# Mutating an antibody Fv against a bacterial cupin

The target was a cupin domain-containing protein from Actinomycetota, possibly one domain of a longer chain. Its site combined strands bearing aromatic and aliphatic side chains with surrounding loops and positively charged helical segments.

Target sequence: MSKYTILNLGDVENVAPKFQMPEGMDVRFPRRDLGCTLGGVGVEKLPPGVRQPFGHTHSRQEEIYVIAEGSGRIKLDDEVHELRPWDILRIGPGVMRNLEAGSDGITVIAFGAPLGEENDGEIVPGWWTD

Starting Fv: VH: QVQLQQSGAELVRPGTSVKMSCKAAGYTFTKAFVGWIKQRPGHGLEWIGDILPNKGKTNYNEKFKVKATLTADTSSVTAYMQLSSLTSEDSAIYYCTRKSYPMVIYWGQGTLVTVSA VL: DIVMTQSPSSLAMSVGQKVTLSCKSSQSLLFWDDIMPALAWYQQKPGQSPKMLVYFDPNRESGVPDRFIGSGSGTDFTLTISSVQAEDLADYFCQQFETLPQTFGAGTKLELK

In silico complex, binder last:
């Protein structure tokens, strides 16, 4: 196993189309391409006004979200928070989370650890309703 | 409650076409895919395709791409499937479904199509 | 296309017995960086449309009794009915929604002895 891996995100598969996500979403999970063993990383780009079509939790994994571009909102359990560039969030296990892009779209980099368990959470389609 | 009310059973001749309907209620029709599934004894369940009503975007199983045509009318809150050039192999129960990004959540009651010479 | 293989094709059980149904996929089901498998289980009673029991294995749909337990990962999945009831007589299908076309297993028929 290599001691390090360097990739460009552009060479990582965008999985949004195969999961039939809303048009224009770009979702990439370079964890396997990088050969990560302890934690993982994902990058989500949501076009203007688009909401992730599900909320989700992790049962063991802690996540850190970094807002790289744009603006939007996130619903965390019962609370809705506005997001701006370079906001950094820690989201602990058990917290339901769901993103929505603002008028300029949003790009979120998500880190999570520990790795190693499949079925480490819950996915609730249509969780965030107005 | 989400409800999908399908049109009644059809008895049709080979070589003709049939168009069935699926009227939706209890959710935002334009923002969820309406899927269609074929069930024949001995052949299980087969996904035909789906349509996103507000954009008319369709995805077809290649097996059914020539056989089936999916449309939607947002003003009547109704999705349609037309089957063309009917043969005995098209005799089946056809379900419409409500989808939220590929997961099938709700099923209509089914439309029985019988193709009889 | 992802092939879904179910076993057994039929099974006869007495009320109160534990039953385990198998579903295997020809490829790993890896929804959203492997958080949950893109798999669902359906029950279909005679003369009725299918009803979803379990989605994103192991989540149960609202109103589904807790005796229905989905489990598995990768390519190997099971639906366990911990104590079969008379009303559980049905066909059971697994479905992958990892990629298009969506595909179903051929089903398992559960019958009473």
């Amino acid at each position: 196993m290599s001691k390090y891996t360097i990739l460009n995100l552009g060479d990582v598969e965008n999985v949004a189309p195969k999961f039939q996500m809303p048009e224009g979403m770009d979702v990439r999970f370079p964890r396997r391409d990088l050969g990560c063993t302890l934690g993982g990383v994902g990058v989500e780009k949501l076009p203007p006004g688009v909401r992730q079509p599900f909320g989700h939790t992790h049962s063991r994994q802690e996540e850190i979200y970094v807002i790289a571009e744009g603006s939007g909102r996130i619903k965390l359990d019962d609370e809705v928070h506005e997001l701006r560039p370079w906001d950094i969030l820690r989201i602990g296990p058990g917290v339901m989370r769901n993103l929505e892009a603002g008028s300029d779209g949003i790009t979120v980099i998500a880190f999570g650890a520990p790795l190693g368990e499949e079925n480490d959470g819950e996915i609730v389609p249509g969780w965030w309703t107005d | 409650q989400v409800q999908l009310q399908q049109s009644g059973a059809e008895l049709v001749r080979p070589g003709t076409s049939v168009k069935m309907s699926c009227k939706a209620a209890g959710y935002t029709f334009t923002k969820a895919f309406v899927g269609w599934i074929k069930q024949r004894p001995g052949h299980g369940l087969e996904w035909i395709g789906d349509i996103l009503p507000n954009k008319g975007k369709t995805n077809y199983n290649e097996k059914f791409k020539v056989k089936a045509t999916l449309t939607a009318d947002t003003s009547s809150v109704t999705a349609y499937m037309q089957l063309s050039s009917l043969t005995s192999e098209d005799s089946a129960i056809y379900y419409c479904t409500r989808k939220s990004y590929p997961m099938v959540i709700y099923w209509g009651q089914g439309t029985l199509v019988t193709v009889s010479a | 296309d992802i092939v879904m293989t179910q076993s057994p094709s039929s099974l006869a059980m007495s009320v109160g017995q534990k039953v385990t149904l198998s579903c295997k996929s020809s490829q790993s089901l890896l929804f959203w960086d492997d958080i949950m498998p893109a798999l669902a289980w359906y029950q279909q009673k005679p003369g009725q449309s299918p009803k979803m029991l379990v989605y994103f294995d192991p989540n149960r749909e609202s109103g589904v009794p807790d005796r229905f337990i989905g489990s598995g990962s990768g390519t190997d999945f099971t639906l366990t009915i911990s104590s079969v009831q008379a009303e559980d007589l049905a066909d059971y299908f697994c479905q992958q929604f990892e990629t298009l076309p969506q595909t179903f297993g051929a089903g398992t028929k559960l019958e009473l002895k």

The structures were computed rather than measured, so every effect on binding here is a prediction. Numbering is sequential along each chain, and antibody residues are marked heavy or light. Each round mutated the best design so far, called the reference, and was compared with it.

## Light CDR1 and heavy CDR3

Round 1 changed light Ile35 to Leu. The isoleucine lay against target His56, His58 and Ile123, with backbone hydrogen bonds to target Asn119 and Asp120. Put simply, the mutation was predicted to tighten binding, and this became the reference. Leucine kept the same packing partners and the bond to Asp120, but lost the one to Asn119. Moving the side-chain branch outward may have improved the fit, though the contacts alone did not explain the gain.

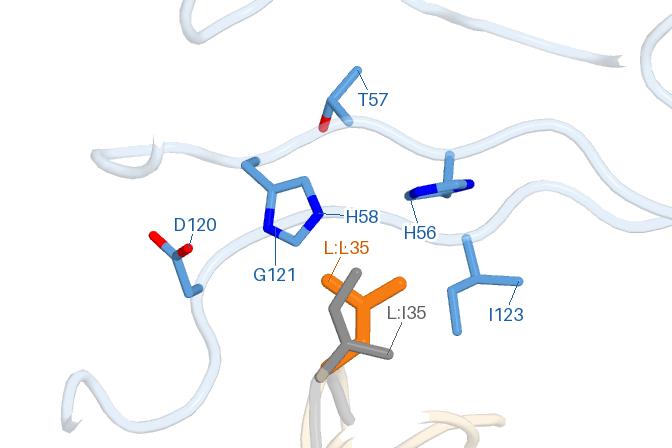
Light Ile35 (gray) to Leu (orange), with target residues including His56, His58 and Ile123 in blue. Throughout, dashed lines are the polar contacts of just the one model drawn; only those that persist from model to model count as bonds in the text.

Round 2 changed heavy Tyr101, which rested on target Met21, Pro53 and Phe54, to Phe. The computed verdict was neutral for binding, and the reference stayed. Phenylalanine kept those partners and added target Pro125, suggesting that this nonpolar patch had little use for the hydroxyl.

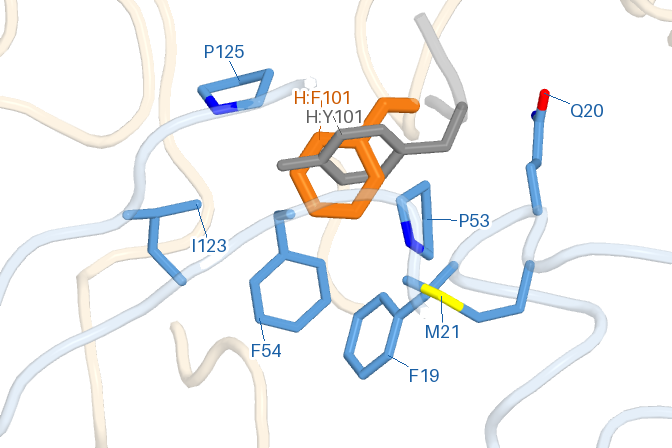
Heavy Tyr101 to Phe, beside target Met21, Pro53, Phe54 and Pro125.

Round 3 paired heavy Tyr101 to Leu, on that same patch, with light Ala38 to Met, where alanine had no steady target contact. In the models, the pair appeared to compromise binding severely, and it was dropped. The antibody could not be placed reliably on the target, so there were no contacts to interpret, and neither mutation could be blamed alone.

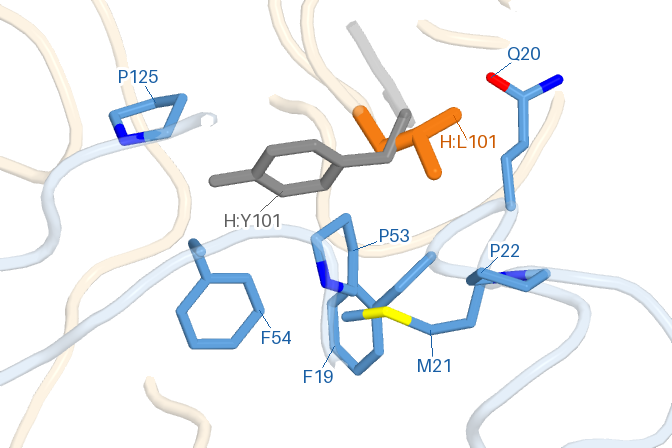
Heavy Tyr101 to Leu, with target Met21, Pro53 and Phe54.

Round 4 changed light Asp34, which formed salt bridges with target Arg31 and Arg32, to Trp. As a result, predicted affinity decreased, and the aspartate stayed. Tryptophan settled against target Phe29, Gln61 and Leu115, while neighboring light Leu35 lost its hold on target Asp120 and Ile123. The new packing probably could not repay the lost charge pairing and the disturbance to the loop.

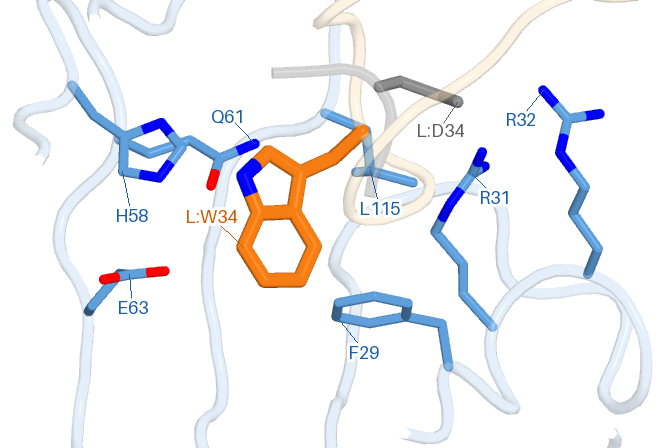
Light Asp34 to Trp, among target Phe29, Arg31, Arg32, Gln61 and Leu115.

Round 5 combined heavy Asn59 to Ser with heavy Tyr101 to Phe. The asparagine only grazed target Gln20, and the tyrosine occupied its nonpolar patch. The combination was neutral for modeled binding and was not kept. Serine made no lasting contact, while phenylalanine held the patch and reached Gln20, again suggesting that the hydroxyl was dispensable.

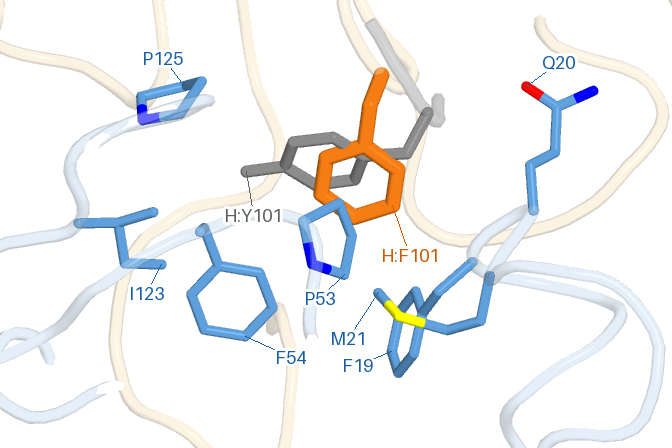
Heavy Tyr101 to Phe, near target Gln20, Met21, Pro53 and Phe54.

## Around target Phe29, Phe54 and Gln20

Round 6 changed heavy Lys55 to Asn, light Leu30 to Gln, light Trp32 to His and light Asp33 to Met. The lysine touched target Glu23, and the leucine brushed target Phe19 and Arg32. The tryptophan spanned target Met21, Val27, Phe29, Glu44 and Phe54, while the aspartate met target Phe29 and paired with Arg31. In short, the variant was expected to stick less tightly, and it was set aside.

Glutamine hydrogen-bonded to target Arg32, methionine found new packing around target Val41 and Phe111, and asparagine hardly reached Glu23. Histidine bonded to target His56 but kept only Phe29 of the tryptophan's partners. Losing that broad aromatic coverage was a plausible cost, although no mutation was isolated.

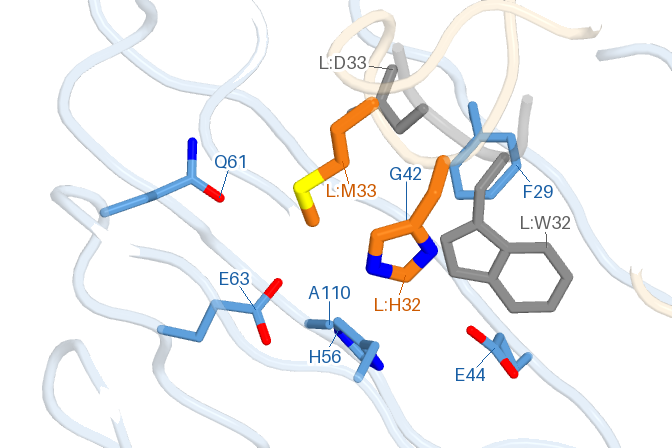
Light Trp32 to His and light Asp33 to Met, with target Phe29, Glu44, His56 and Ala110.

Round 7 changed heavy Lys31 to Asn, heavy Tyr101 to Leu, heavy Pro102 to Asn and light Trp32 to Tyr. The lysine had no steady partner, the proline skimmed target Phe19 and Gln20, and the two aromatics covered the patches already described. The predicted verdict was stabilizing for binding, and all four entered the reference.

Light Tyr32 preserved most of the tryptophan's packing and hydrogen-bonded to target Glu44. Heavy Asn102 lay against target Phe19 and Gln20 and made a backbone hydrogen bond with Phe19, perhaps because replacing proline freed the backbone and supplied an amide hydrogen. Heavy Asn31 still had no steady contact. Either new bond could have helped, but the credit could not be divided. Heavy Leu101 covered the old patch plus target Pro125, so leucine was tolerable here, which cast some suspicion on light Met38 in round 3.

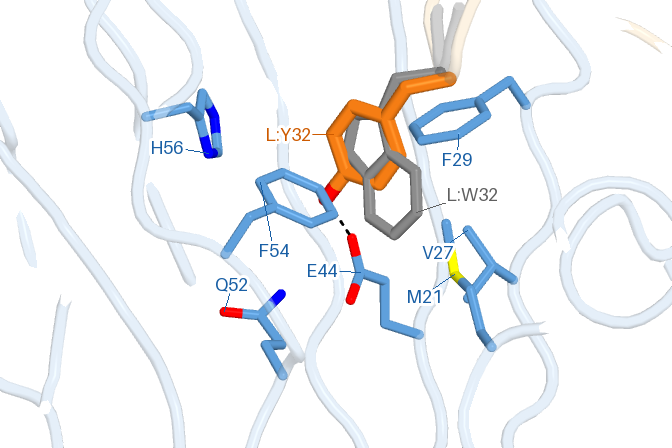
Light Trp32 to Tyr, among target Val27, Phe29, Glu44 and Phe54.

Round 8 changed heavy Phe33 to Tyr and light Pro37 to Gln. The phenylalanine leaned on target Gln20, and the proline just reached target Asn119. By the calculation, the pair appeared to weaken binding, and it was discarded. Tyrosine still met Gln20, but glutamine had no stable partner, and light Phe31 came away from target Phe54. Removing proline may have loosened light CDR1, though this round could not separate the mutations.

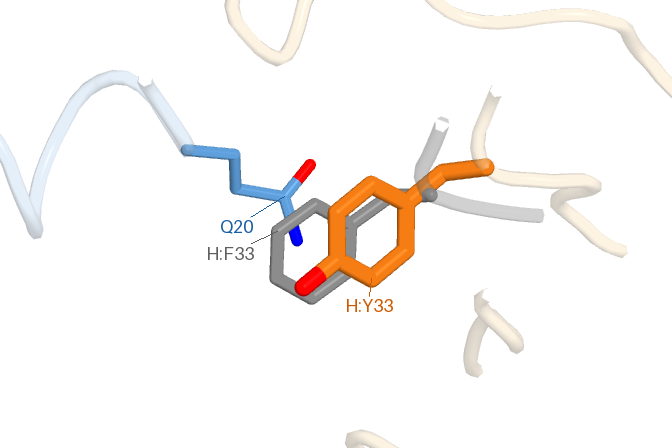
Heavy Phe33 to Tyr, beside target Gln20.

Round 9 paired heavy Phe33 to Tyr, again at target Gln20, with heavy Ser100 to Tyr, where serine had only glancing contact with target Pro125. With these mutations, computed affinity increased, and both were carried forward. Heavy Tyr33 kept the Gln20 contact. Heavy Tyr100 packed against target Pro53 and Pro125 and hydrogen-bonded to the backbone of target Pro53 and Gly126. Aromatic rings sit well on prolines, making Tyr100 the likelier contributor, though it was never tested alone.

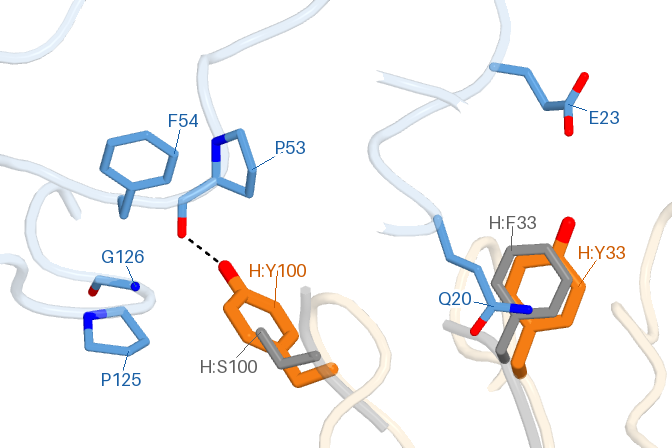
Heavy Ser100 to Tyr and heavy Phe33 to Tyr, with target Gln20, Pro53, Pro125 and Gly126.

## Along light CDR1 and at the base of heavy CDR3

Round 10 changed only light Pro37, still at the fringe of target Asn119, to Gln. The mutation was unfavorable for predicted binding, and proline stayed. Glutamine touched Asn119 just as faintly, and light Phe31 again lost target Phe54. This echo of round 8 suggested that proline mattered by shaping the loop and positioning its neighbors.

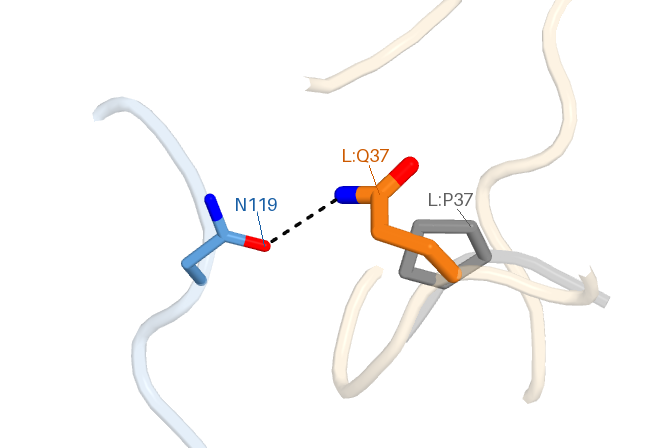
Light Pro37 to Gln, beside target Asn119.

Round 11 changed light Asp33 to Asn. In this reference the aspartate rested on target Phe29, without its earlier salt bridge to target Arg31. Put simply, the antibody was predicted to stick about as before, so the reference stood. Asparagine also rested on Phe29, implying that the charge contributed little here.

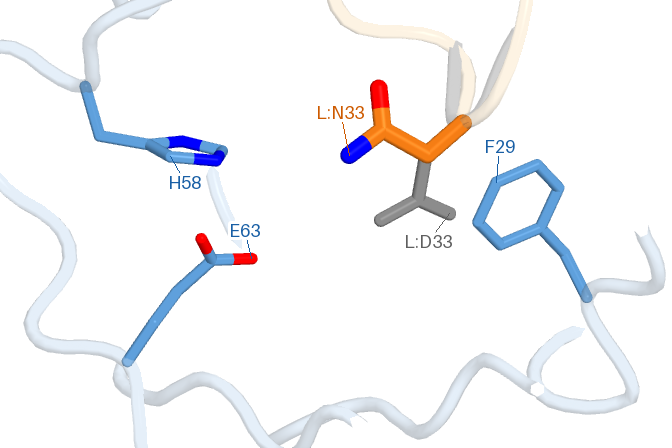
Light Asp33 to Asn, with target Phe29, His58 and Glu63.

Round 12 changed heavy Lys99 to Gln and light Met36 to Leu. The lysine hydrogen-bonded to target Gln20, and the methionine lay on target Ile123. The modeled verdict was neutral for binding, and neither was adopted. Glutamine preserved the bond, while leucine kept Ile123 and added target Asn119. Each replacement seemed to do its predecessor's job.

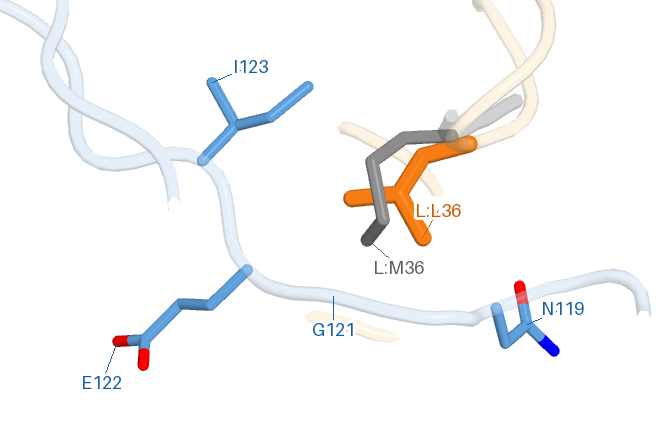
Light Met36 to Leu, near target Asn119 and Ile123.

Round 13 made four light-chain mutations: Tyr32 to Arg, Asp33 to Glu, Asp34 to Met and Phe97 to Val. The tyrosine covered target Met21, Val27, Phe29 and Phe54 and bonded to target Glu44 and Gln52. Light Asp33 touched target Phe29, light Asp34 paired with target Arg31 and Arg32, and the phenylalanine grazed target Phe19. In the predictions, this set appeared to compromise binding severely, and it was rejected.

The new arginine kept only Phe29 and sat close to the like-charged target Arg32. Methionine lay on target His56, His58 and Ile123, with the salt bridges gone, while glutamate and valine retained the old contacts. Heavy Asn102 also lost its backbone bond. Lost aromatic packing and a poorer charge match probably acted together.

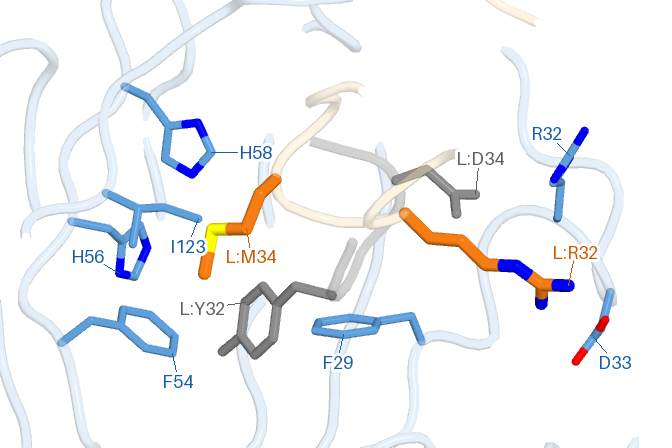
Light Tyr32 to Arg and light Asp34 to Met, with the old binder laid onto the new pose near target Phe29, Arg32, His56, His58 and Ile123.

Round 14 changed only heavy Lys99, a hydrogen-bond partner of target Gln20, to Gln. Predicted affinity held, and the reference was unchanged. Glutamine bonded to Gln20 as in round 12, suggesting that a polar group sufficed without a positive charge.

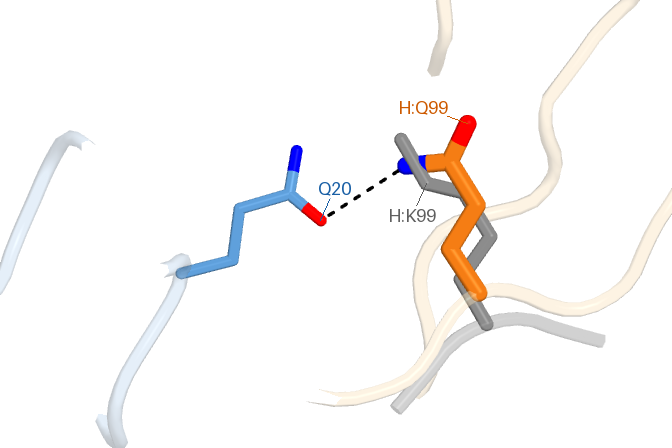
Heavy Lys99 to Gln, beside target Gln20.

## The whole interface

The best design came from round 9. It carried light Trp32 to Tyr and Ile35 to Leu, plus heavy Lys31 to Asn, Phe33 to Tyr, Ser100 to Tyr, Tyr101 to Leu and Pro102 to Asn. Its predicted binding was far better than that of the starting Fv, with moderate confidence in the modeled interface.

Final Fv: VH: QVQLQQSGAELVRPGTSVKMSCKAAGYTFTNAYVGWIKQRPGHGLEWIGDILPNKGKTNYNEKFKVKATLTADTSSVTAYMQLSSLTSEDSAIYYCTRKYLNMVIYWGQGTLVTVSA VL: DIVMTQSPSSLAMSVGQKVTLSCKSSQSLLFYDDLMPALAWYQQKPGQSPKMLVYFDPNRESGVPDRFIGSGSGTDFTLTISSVQAEDLADYFCQQFETLPQTFGAGTKLELK

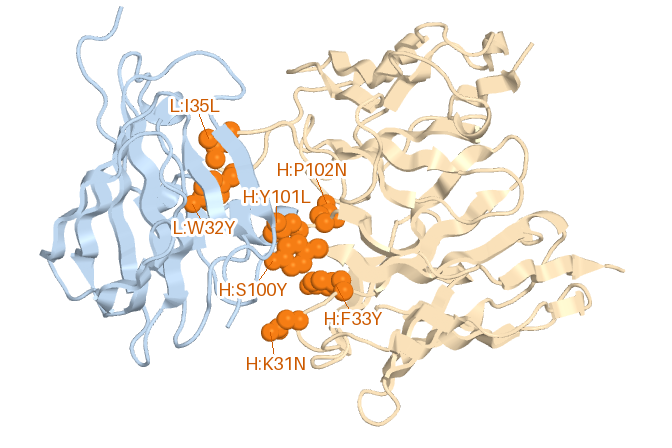
The final complex, with the target in pale blue, the binder in pale orange and side chains that differ from the start as orange spheres.

In light CDR1, the predictions favored aromatics at positions 31 and 32 over the target surface around Met21 and Phe54, with Tyr32 also bonding to target Glu44 and Gln52. They favored an acid at light 34 facing target Arg31 and Arg32, leucine at light 35 against target His56, His58 and Ile123, and proline at light 37. Light 33 accepted Asp or Asn, and light 36 Met or Leu.

In heavy CDR3, the favored arrangement had a hydrogen-bond partner for target Gln20 at 99, tyrosine at 100 against target Pro53 and Pro125, a hydrophobic side chain at 101, and asparagine at 102 with its backbone bonded to target Phe19. The choices at 100 and 102 were supported only in combination with other mutations. The models argued against trading the light Asp34 salt bridges for hydrophobic bulk or giving up light Pro37 and, less certainly, against His or Arg at light 32 and Met at light 38.